Mutating a minibinder against a Sphingomonadales monooxygenase

The target was the antibiotic biosynthesis monooxygenase from Sphingomonadales.

Target sequence: MIAVLGTFRFPAEALAEARPLMRAVIEATLVETGCRTYSYAEDVAEAGLFRVTEIWDSREALSAHFETDHMRRWSEQRAALGFFDRRIMLYELGGSIEL

Starting minibinder: GIYTYVYVDHPADVDSDDIIKAYLKARAILEKELRRRGLRIVGKSAAKTRLKSSSGSEILRVRFRFEVAQ

Backbone model:
């Protein structure tokens, strides 16, 4: 099980265009085999700051995610809109418990 | 412990997704090799260094460090 956690940013002037594209990549990623969680959360006090949360069943699932057409398109789209300052950590987990 | 290092060079403005891709590739190759020898990865870390290439372009060198055990 893999967690990818962190933040990224867009310029404030790009947000109106970026938000529907973020929705599209989230929706496409959530139906991938081995995706458990895929979320971008916008900070209400700091425009353009997003928290990213991803949970994947395996390294293989995460590797397959990078081969998708929607990730290739998202990479191009976000670069064109001034996506910057992505700060993330990758965690390899032994498992999880629902309480 | 035993340590193995993998170095990957990127453009200085590399996206963190490409660093993840490099990590996943390096780990998969190393695990396959270690499994044949009855060994496994027991620890990992990364370090980043900004360099100039021989052509003068700015690069980011990522060193993946893997700790190996039986």
């Amino acid at each position: 099980m893999i967690a990818v956690l962190g933040t990224f940013r867009f310029p404030a002037e790009a947000l109106a265009e970026a938000r529907p594209l973020m929705r599209a990549v989230i929706e496409a990623t959530l139906v991938e085999t081995g995706c458990r969680t895929y979320s971008y959360a916008e900070d209400v006090a700091e425009a353009g700051l997003f928290r990213v949360t991803e949970i994947w069943d395996s390294r293989e699932a995460l590797s397959a995610h990078f081969e998708t057409d929607h990730m290739r398109r998202w990479s191009e789209q976000r670069a064109a809109l001034g996506f910057f300052d992505r700060r993330i950590m990758l965690y390899e987990l032994g498992g999880s418990i629902e309480l | 412990g035993i340590y193995t290092y993998v170095y990957v060079d990127h453009p200085a403005d590399v996206d963190s997704d490409d660093i993840i891709k490099a990590y996943l590739k390096a780990r998969a190759i190393l695990e396959k090799e270690l499994r044949r020898r009855g060994l496994r990865i027991v620890g990992k870390s990364a370090a980043k260094t900004r360099l100039k290439s021989s052509s003068g372009s700015e690069i980011l060198r990522v060193r993946f460090r893997f700790e190996v055990a039986q």

None of these binders was made or assayed, and all structures and binding effects are predictions.

Round 1 introduced R27Y in the binder's first helix, and predicted affinity was higher. Arg27 had formed a salt bridge with the target's Glu92, but it also lay against the target's Arg59, placing like charges together. Tyr27 gave up the salt bridge, kept the contact with Arg59 and hydrogen-bonded to it. Trading repulsion for a hydrogen bond probably outweighed the losses, which included a contact between binder Ser16 and target Arg86. This variant became the working design.

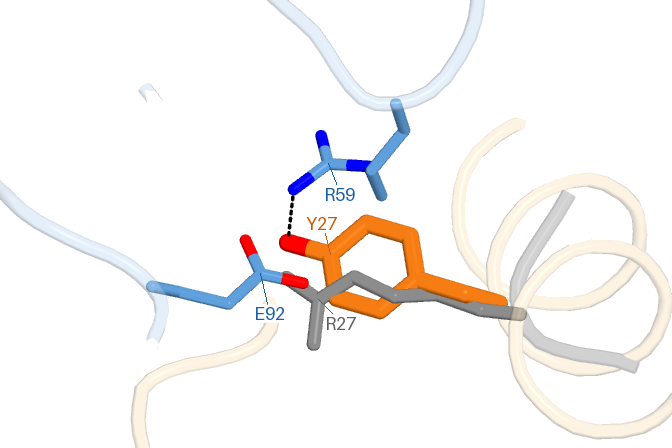
R27Y beside the target's Arg59 and Glu92, with the old side chain in gray, the new one in orange and target residues in blue. Here and below, any dashes link polar atoms that lie close in one sampled model; the text counts only contacts that most of the models share.

In round 2, L24T was predicted to diminish binding sharply. Leu24, on the same helix, had nestled among the target's Arg59, Leu62, Ser63 and Phe66, and with threonine the binder could not be placed reliably. A shorter, polar side chain probably could not fill that space, and threonine also suits helices less well. Leu24 stayed.

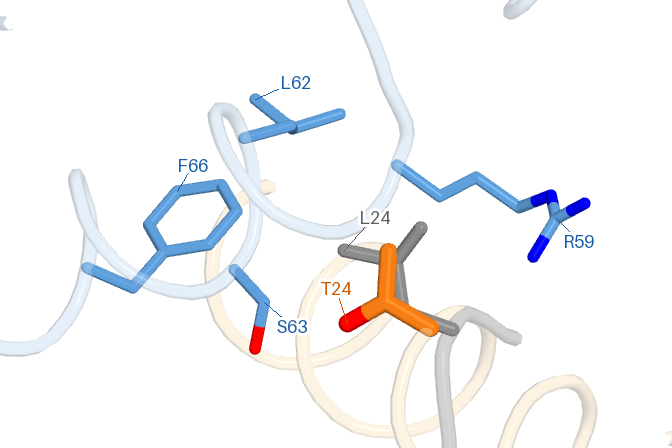
L24T with the target's Arg59, Leu62, Ser63 and Phe66.

Round 3 tried I20R, which scored far below the working design. Ile20, a helical turn from Leu24, had rested on the target's Phe66 and Ile88. The arginine variant yielded no dependable binding arrangement, plausibly because a long, charged side chain was costly to bury against this hydrophobic patch. It was dropped.

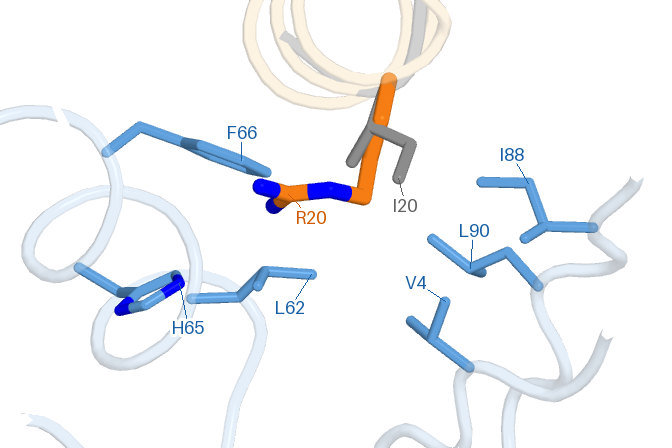
I20R laid onto the earlier design's pose, with the target's Val4, Leu62, His65, Phe66, Ile88 and Leu90.

With K44R in round 4, the modelled interface improved. Lysine and arginine at this position in the binder's second strand both lay against the target's Glu92, so the contacts did not explain the gain. The working design now carried R27Y and K44R.

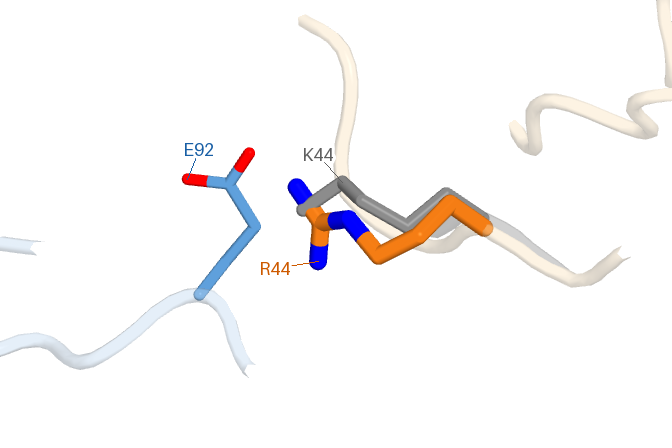
K44R next to the target's Glu92.

Round 5 made S53A, and predicted affinity was essentially unchanged. Neither serine nor alanine at this site farther along the second strand had a lasting contact with the target, so removing the hydroxyl apparently cost the interface nothing. The working design kept Ser53.

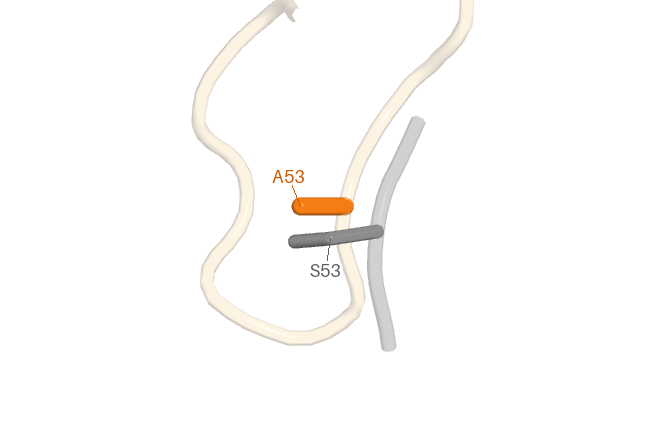
S53A, with no target residue near enough to be drawn.

I29D, in round 6, was predicted to diminish binding and was not kept. Position 29 lay in the first helix, but neither residue engaged the target steadily, leaving no direct explanation at the interface. Aspartate may have destabilized the binder itself, since it is poor at forming helices and cannot replace isoleucine's hydrophobic packing.

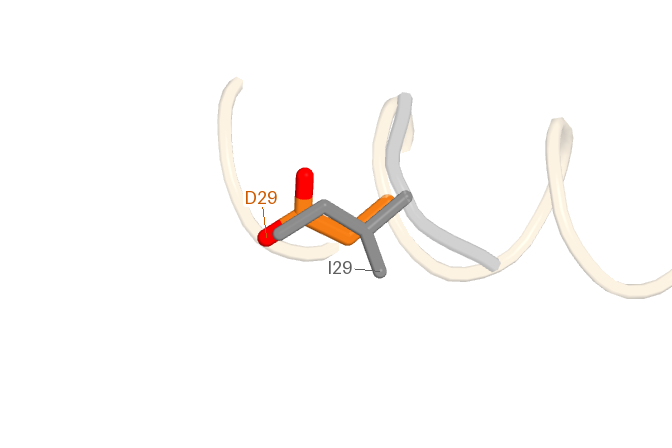
I29D, with no target residue close enough to show.

Round 7 brought R44P, which scored about level with the working design. Proline touched the target's Glu92 as arginine had, while binder Ile20 exchanged its contact with target Ile88 for one with Leu90. The result suggested that position 44 did not require a positive charge. Arg44 remained.

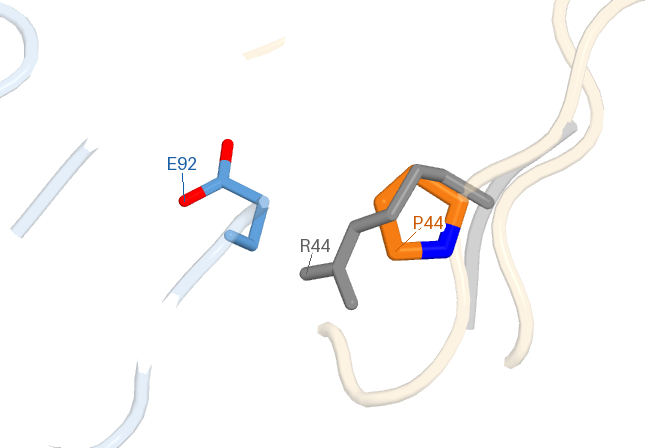
R44P alongside the target's Glu92.

In round 8, S16M left the modelled interface about as good as before. Ser16, at the start of the first helix, had hydrogen-bonded to the target's Arg86 and touched its Ile88. Methionine lay against both without the hydrogen bond, so added packing may have offset the lost polar interaction. The mutation was not adopted.

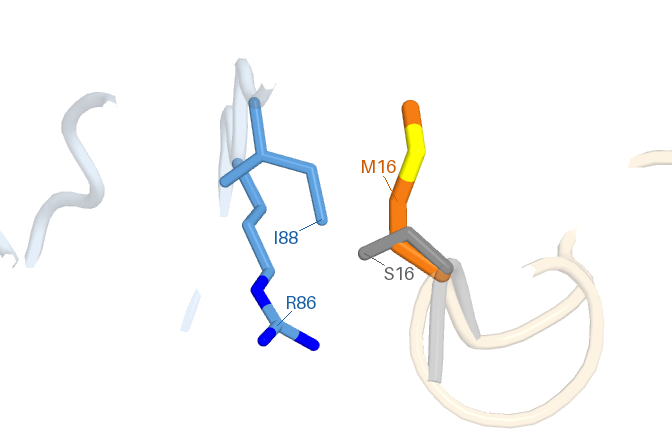
S16M near the target's Arg86 and Ile88.

Round 9 tested Y27W, and predicted affinity was lower. Tryptophan reached the target's Ile2 and Glu92 as well as Arg59, but lacked tyrosine's hydrogen bond to Arg59. Elsewhere, binder Asp15 gained a hydrogen bond to target Ser75, binder Ala28 met Arg59, and binder Arg44 formed a salt bridge with Glu92. However, binder Tyr23 lost its hydrogen bond to Glu92, and binder Ser16 left target Ile88. The bulkier ring seemed to disrupt interactions worth more than those it added, and Tyr27 stayed.

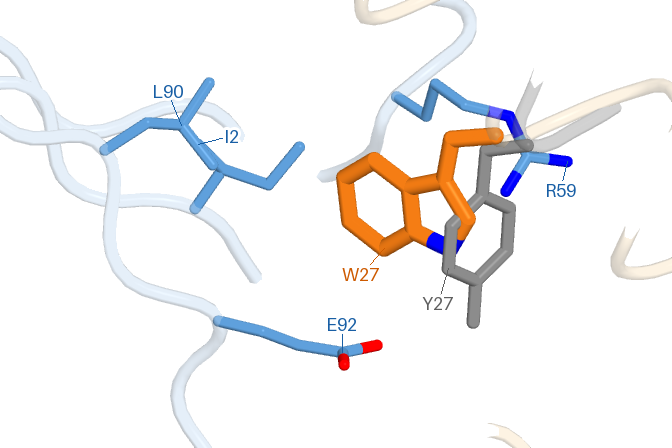
Y27W among the target's Ile2, Arg59, Leu90 and Glu92.

With D15L in round 10, the modelled interface deteriorated severely. Asp15, in the loop before the first helix, had formed salt bridges with the target's Arg78 and Arg86, whereas leucine only grazed Arg78. The likely cause was the loss of charge pairing with almost no packing in return. Asp15 was retained.

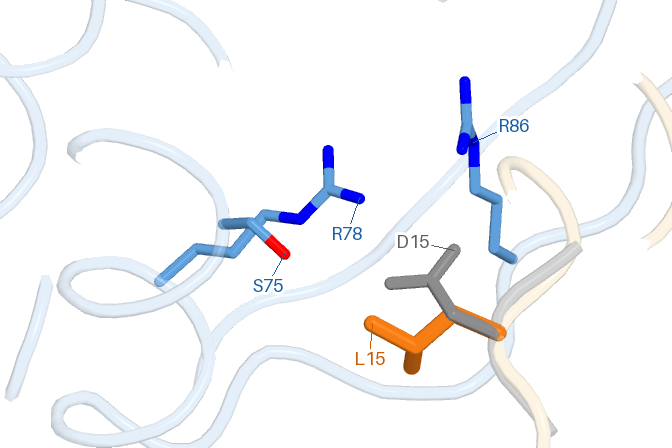
D15L with the target's Ser75, Arg78 and Arg86.

L24D followed in round 11 and scored far below the working design. Where leucine had fitted against the target's Arg59, Leu62, Ser63 and Phe66, aspartate left the binder without a credible placement. Despite the nearby positive charge of Arg59, the site appeared to need hydrophobic bulk, in keeping with the threonine result. The variant was discarded.

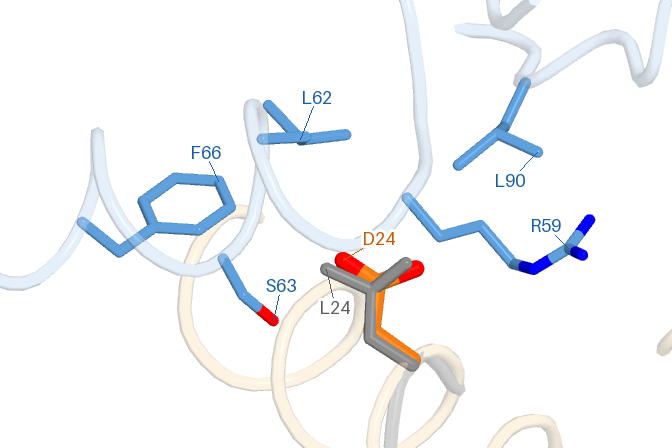
L24D laid onto the earlier design's pose, with the target's Arg59, Leu62, Ser63, Phe66 and Leu90.

Round 12 made Y23F in the first helix, which was predicted to diminish binding. Phenylalanine preserved the ring's contact with the target's Leu90 but had no hydroxyl to hydrogen-bond with its Glu92. Because only that group was removed, the hydrogen bond probably mattered, and a new salt bridge from binder Arg44 to Glu92 did not make up the difference. Tyr23 was kept.

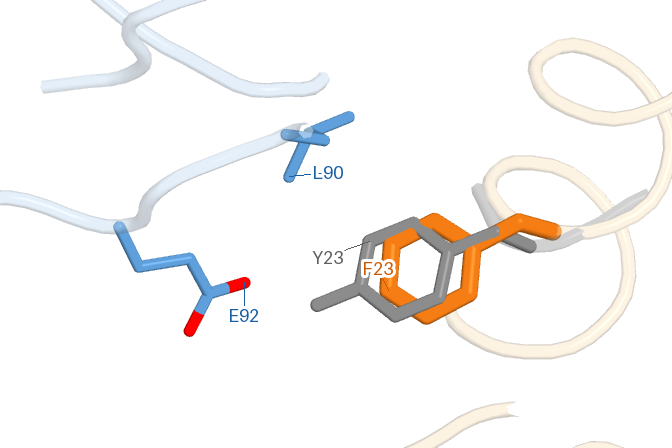
Y23F beside the target's Leu90 and Glu92.

In round 13 the mutation was D17P, and predicted affinity was much lower. Asp17, early in the first helix, had leaned on the target's Phe66 and formed salt bridges with its Arg78 and Arg86. No trustworthy complex emerged with proline. Both the missing charge and proline's constraint on the backbone could have contributed, and this round could not separate them. Asp17 stayed.

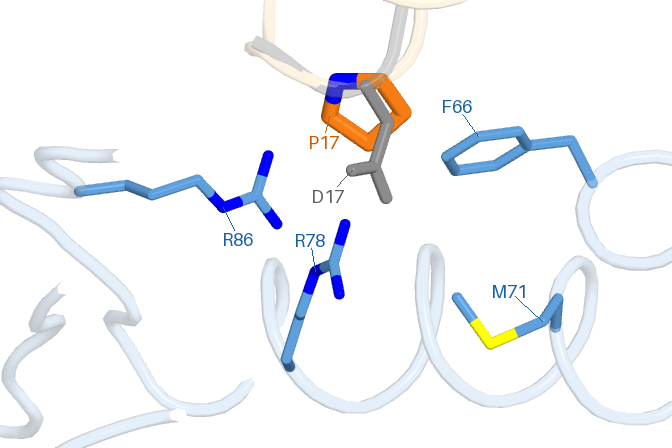
D17P with the target's Phe66, Met71, Arg78 and Arg86.

R44Q, in round 14, made no appreciable difference to predicted binding. Glutamine gave up arginine's contact with the target's Glu92 and hydrogen-bonded to its Arg59, and binder Tyr23 likewise switched its hydrogen bond from Glu92 to Arg59. Binder Asp15 lost its salt bridge to target Arg86, and binder Ser16 its contact with target Ile88. Gains and losses apparently balanced, and the working design was left as it was.

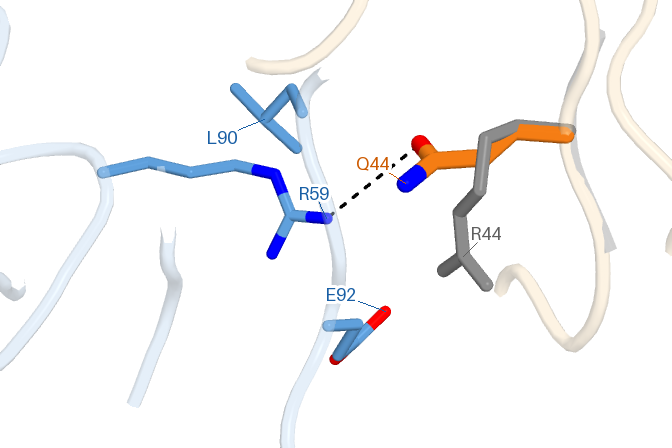
R44Q near the target's Arg59, Leu90 and Glu92.

Round 15 introduced D15W, and the modelled interface deteriorated. The salt bridges from this position to the target's Arg78 and Arg86 disappeared, and tryptophan instead spread over the target's Arg78, Ala79 and Phe83. That packing may explain why the penalty was smaller than with leucine, but neither hydrophobic residue matched aspartate, which remained.

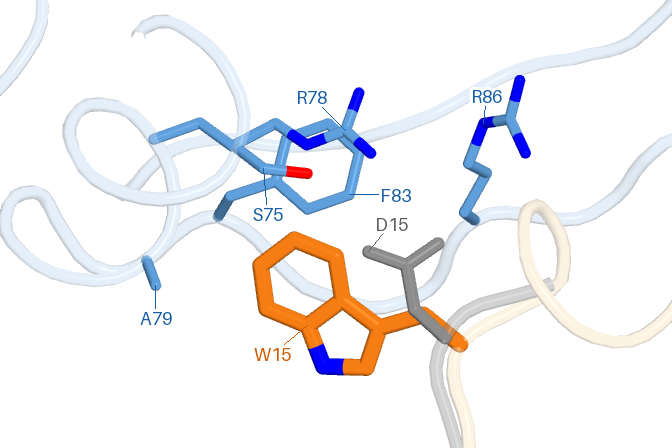
D15W among the target's Ser75, Arg78, Ala79, Phe83 and Arg86.

Round 16 tried R44V, which was predicted to boost binding. Valine only brushed the target's Glu92, where arginine had lain against it. Meanwhile, binder Ile20 left target Ile88 and gained contacts with target Leu62 and Leu90. The benefit may have been indirect, with a residue well suited to strands helping the helix settle on the hydrophobic patch. Proline had produced a similar shift without the Leu62 contact and without a gain, which fitted that reading. Val44 entered the working design.

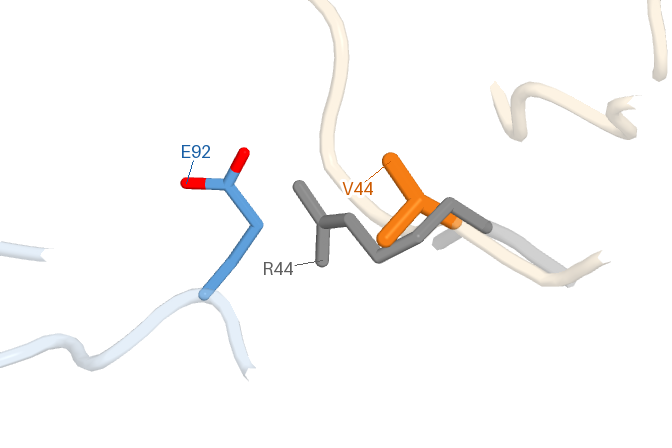
R44V next to the target's Glu92.

In round 17, S16N scored about the same as the working design. Ser16 by then touched only the target's Ile88, and asparagine added a contact with its Arg86. As with methionine, a larger side chain here brought no evident advantage, so serine was kept.

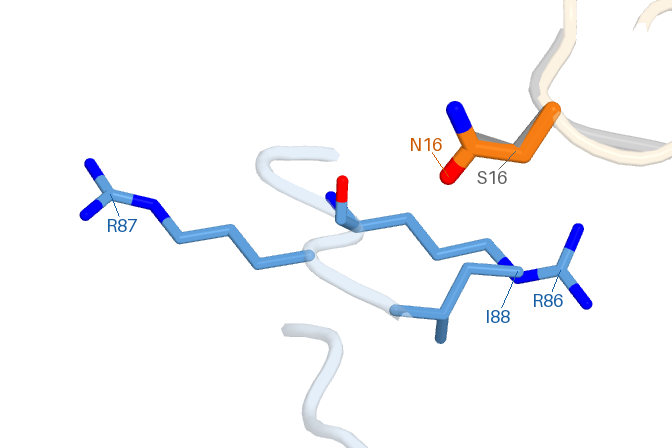
S16N with the target's Arg86, Arg87 and Ile88.

Round 18 tested L24R, and predicted affinity was far lower. Leucine's contacts with the target's Arg59, Leu62, Ser63 and Phe66 were gone, and the binder docked differently, with Arg24 lying against the target's Glu27 in a salt bridge. The original site probably could not accommodate a long, positive side chain among hydrophobic residues and beside Arg59. The mutation was rejected.

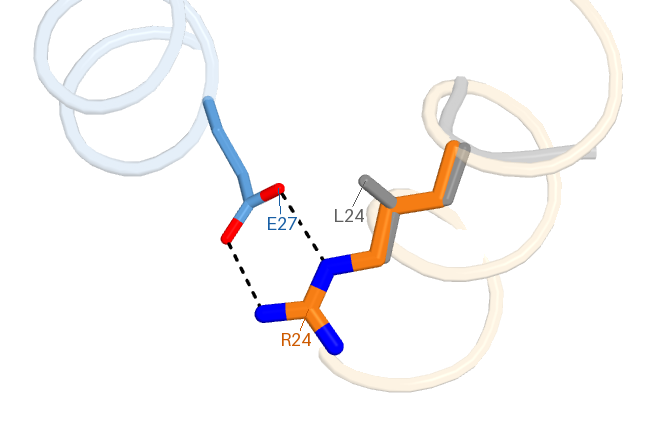
L24R with the target's Glu27, shown with the old binder laid onto the new pose.

The best design was the one from round 16, which differed from the start by R27Y and K44V. It scored far above the starting design, and its interface was predicted with confidence.

Final sequence: GIYTYVYVDHPADVDSDDIIKAYLKAYAILEKELRRRGLRIVGVSAAKTRLKSSSGSEILRVRFRFEVAQ

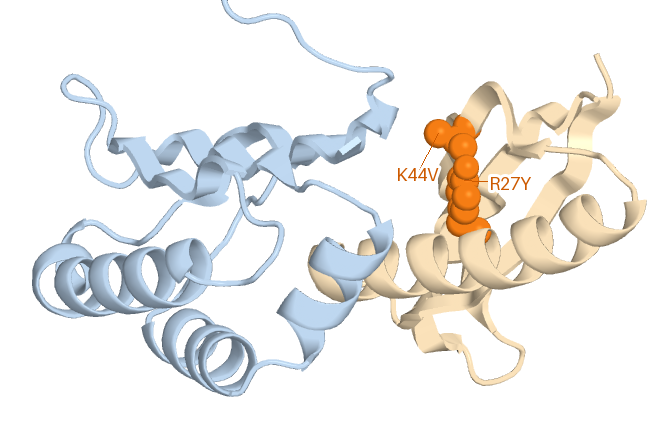
The whole final complex, with the target in pale blue, the binder in pale orange and side chains that differ from the start as orange spheres.

Against this target, the predictions favored a helix with a hydrophobic center and polar partners at either end. At the center, binder Ile20 covered the target's Leu62, Phe66 and Leu90, and binder Leu24 sat among the target's Arg59, Leu62, Ser63 and Phe66. Both positions appeared to need bulky aliphatic side chains, since every polar or charged replacement tried was heavily penalized.

At one end, the predictions favored the acidic binder residues Asp15 and Asp17 opposite the target's Arg78 and Arg86. At the other, they favored tyrosines that both packed and hydrogen-bonded: binder Tyr23 with target Leu90 and Glu92, and binder Tyr27 with target Arg59. Binder Lys21 also rested on target Phe66, and binder Glu31 paired with Arg59, though neither was varied. At the binder's periphery, valine did best at position 44 despite scant direct contact, while positions 16 and 53 tolerated the mutations tried.

The predictions argued against burying charge in the central patch, facing the target's Arg59 with another arginine, replacing Asp15 with a hydrophobic residue or Asp17 with proline, and exchanging the interface tyrosines for rings without a hydroxyl. They also disfavored aspartate at binder position 29, which suggested that the helix needed support even from residues with no steady contact with the target.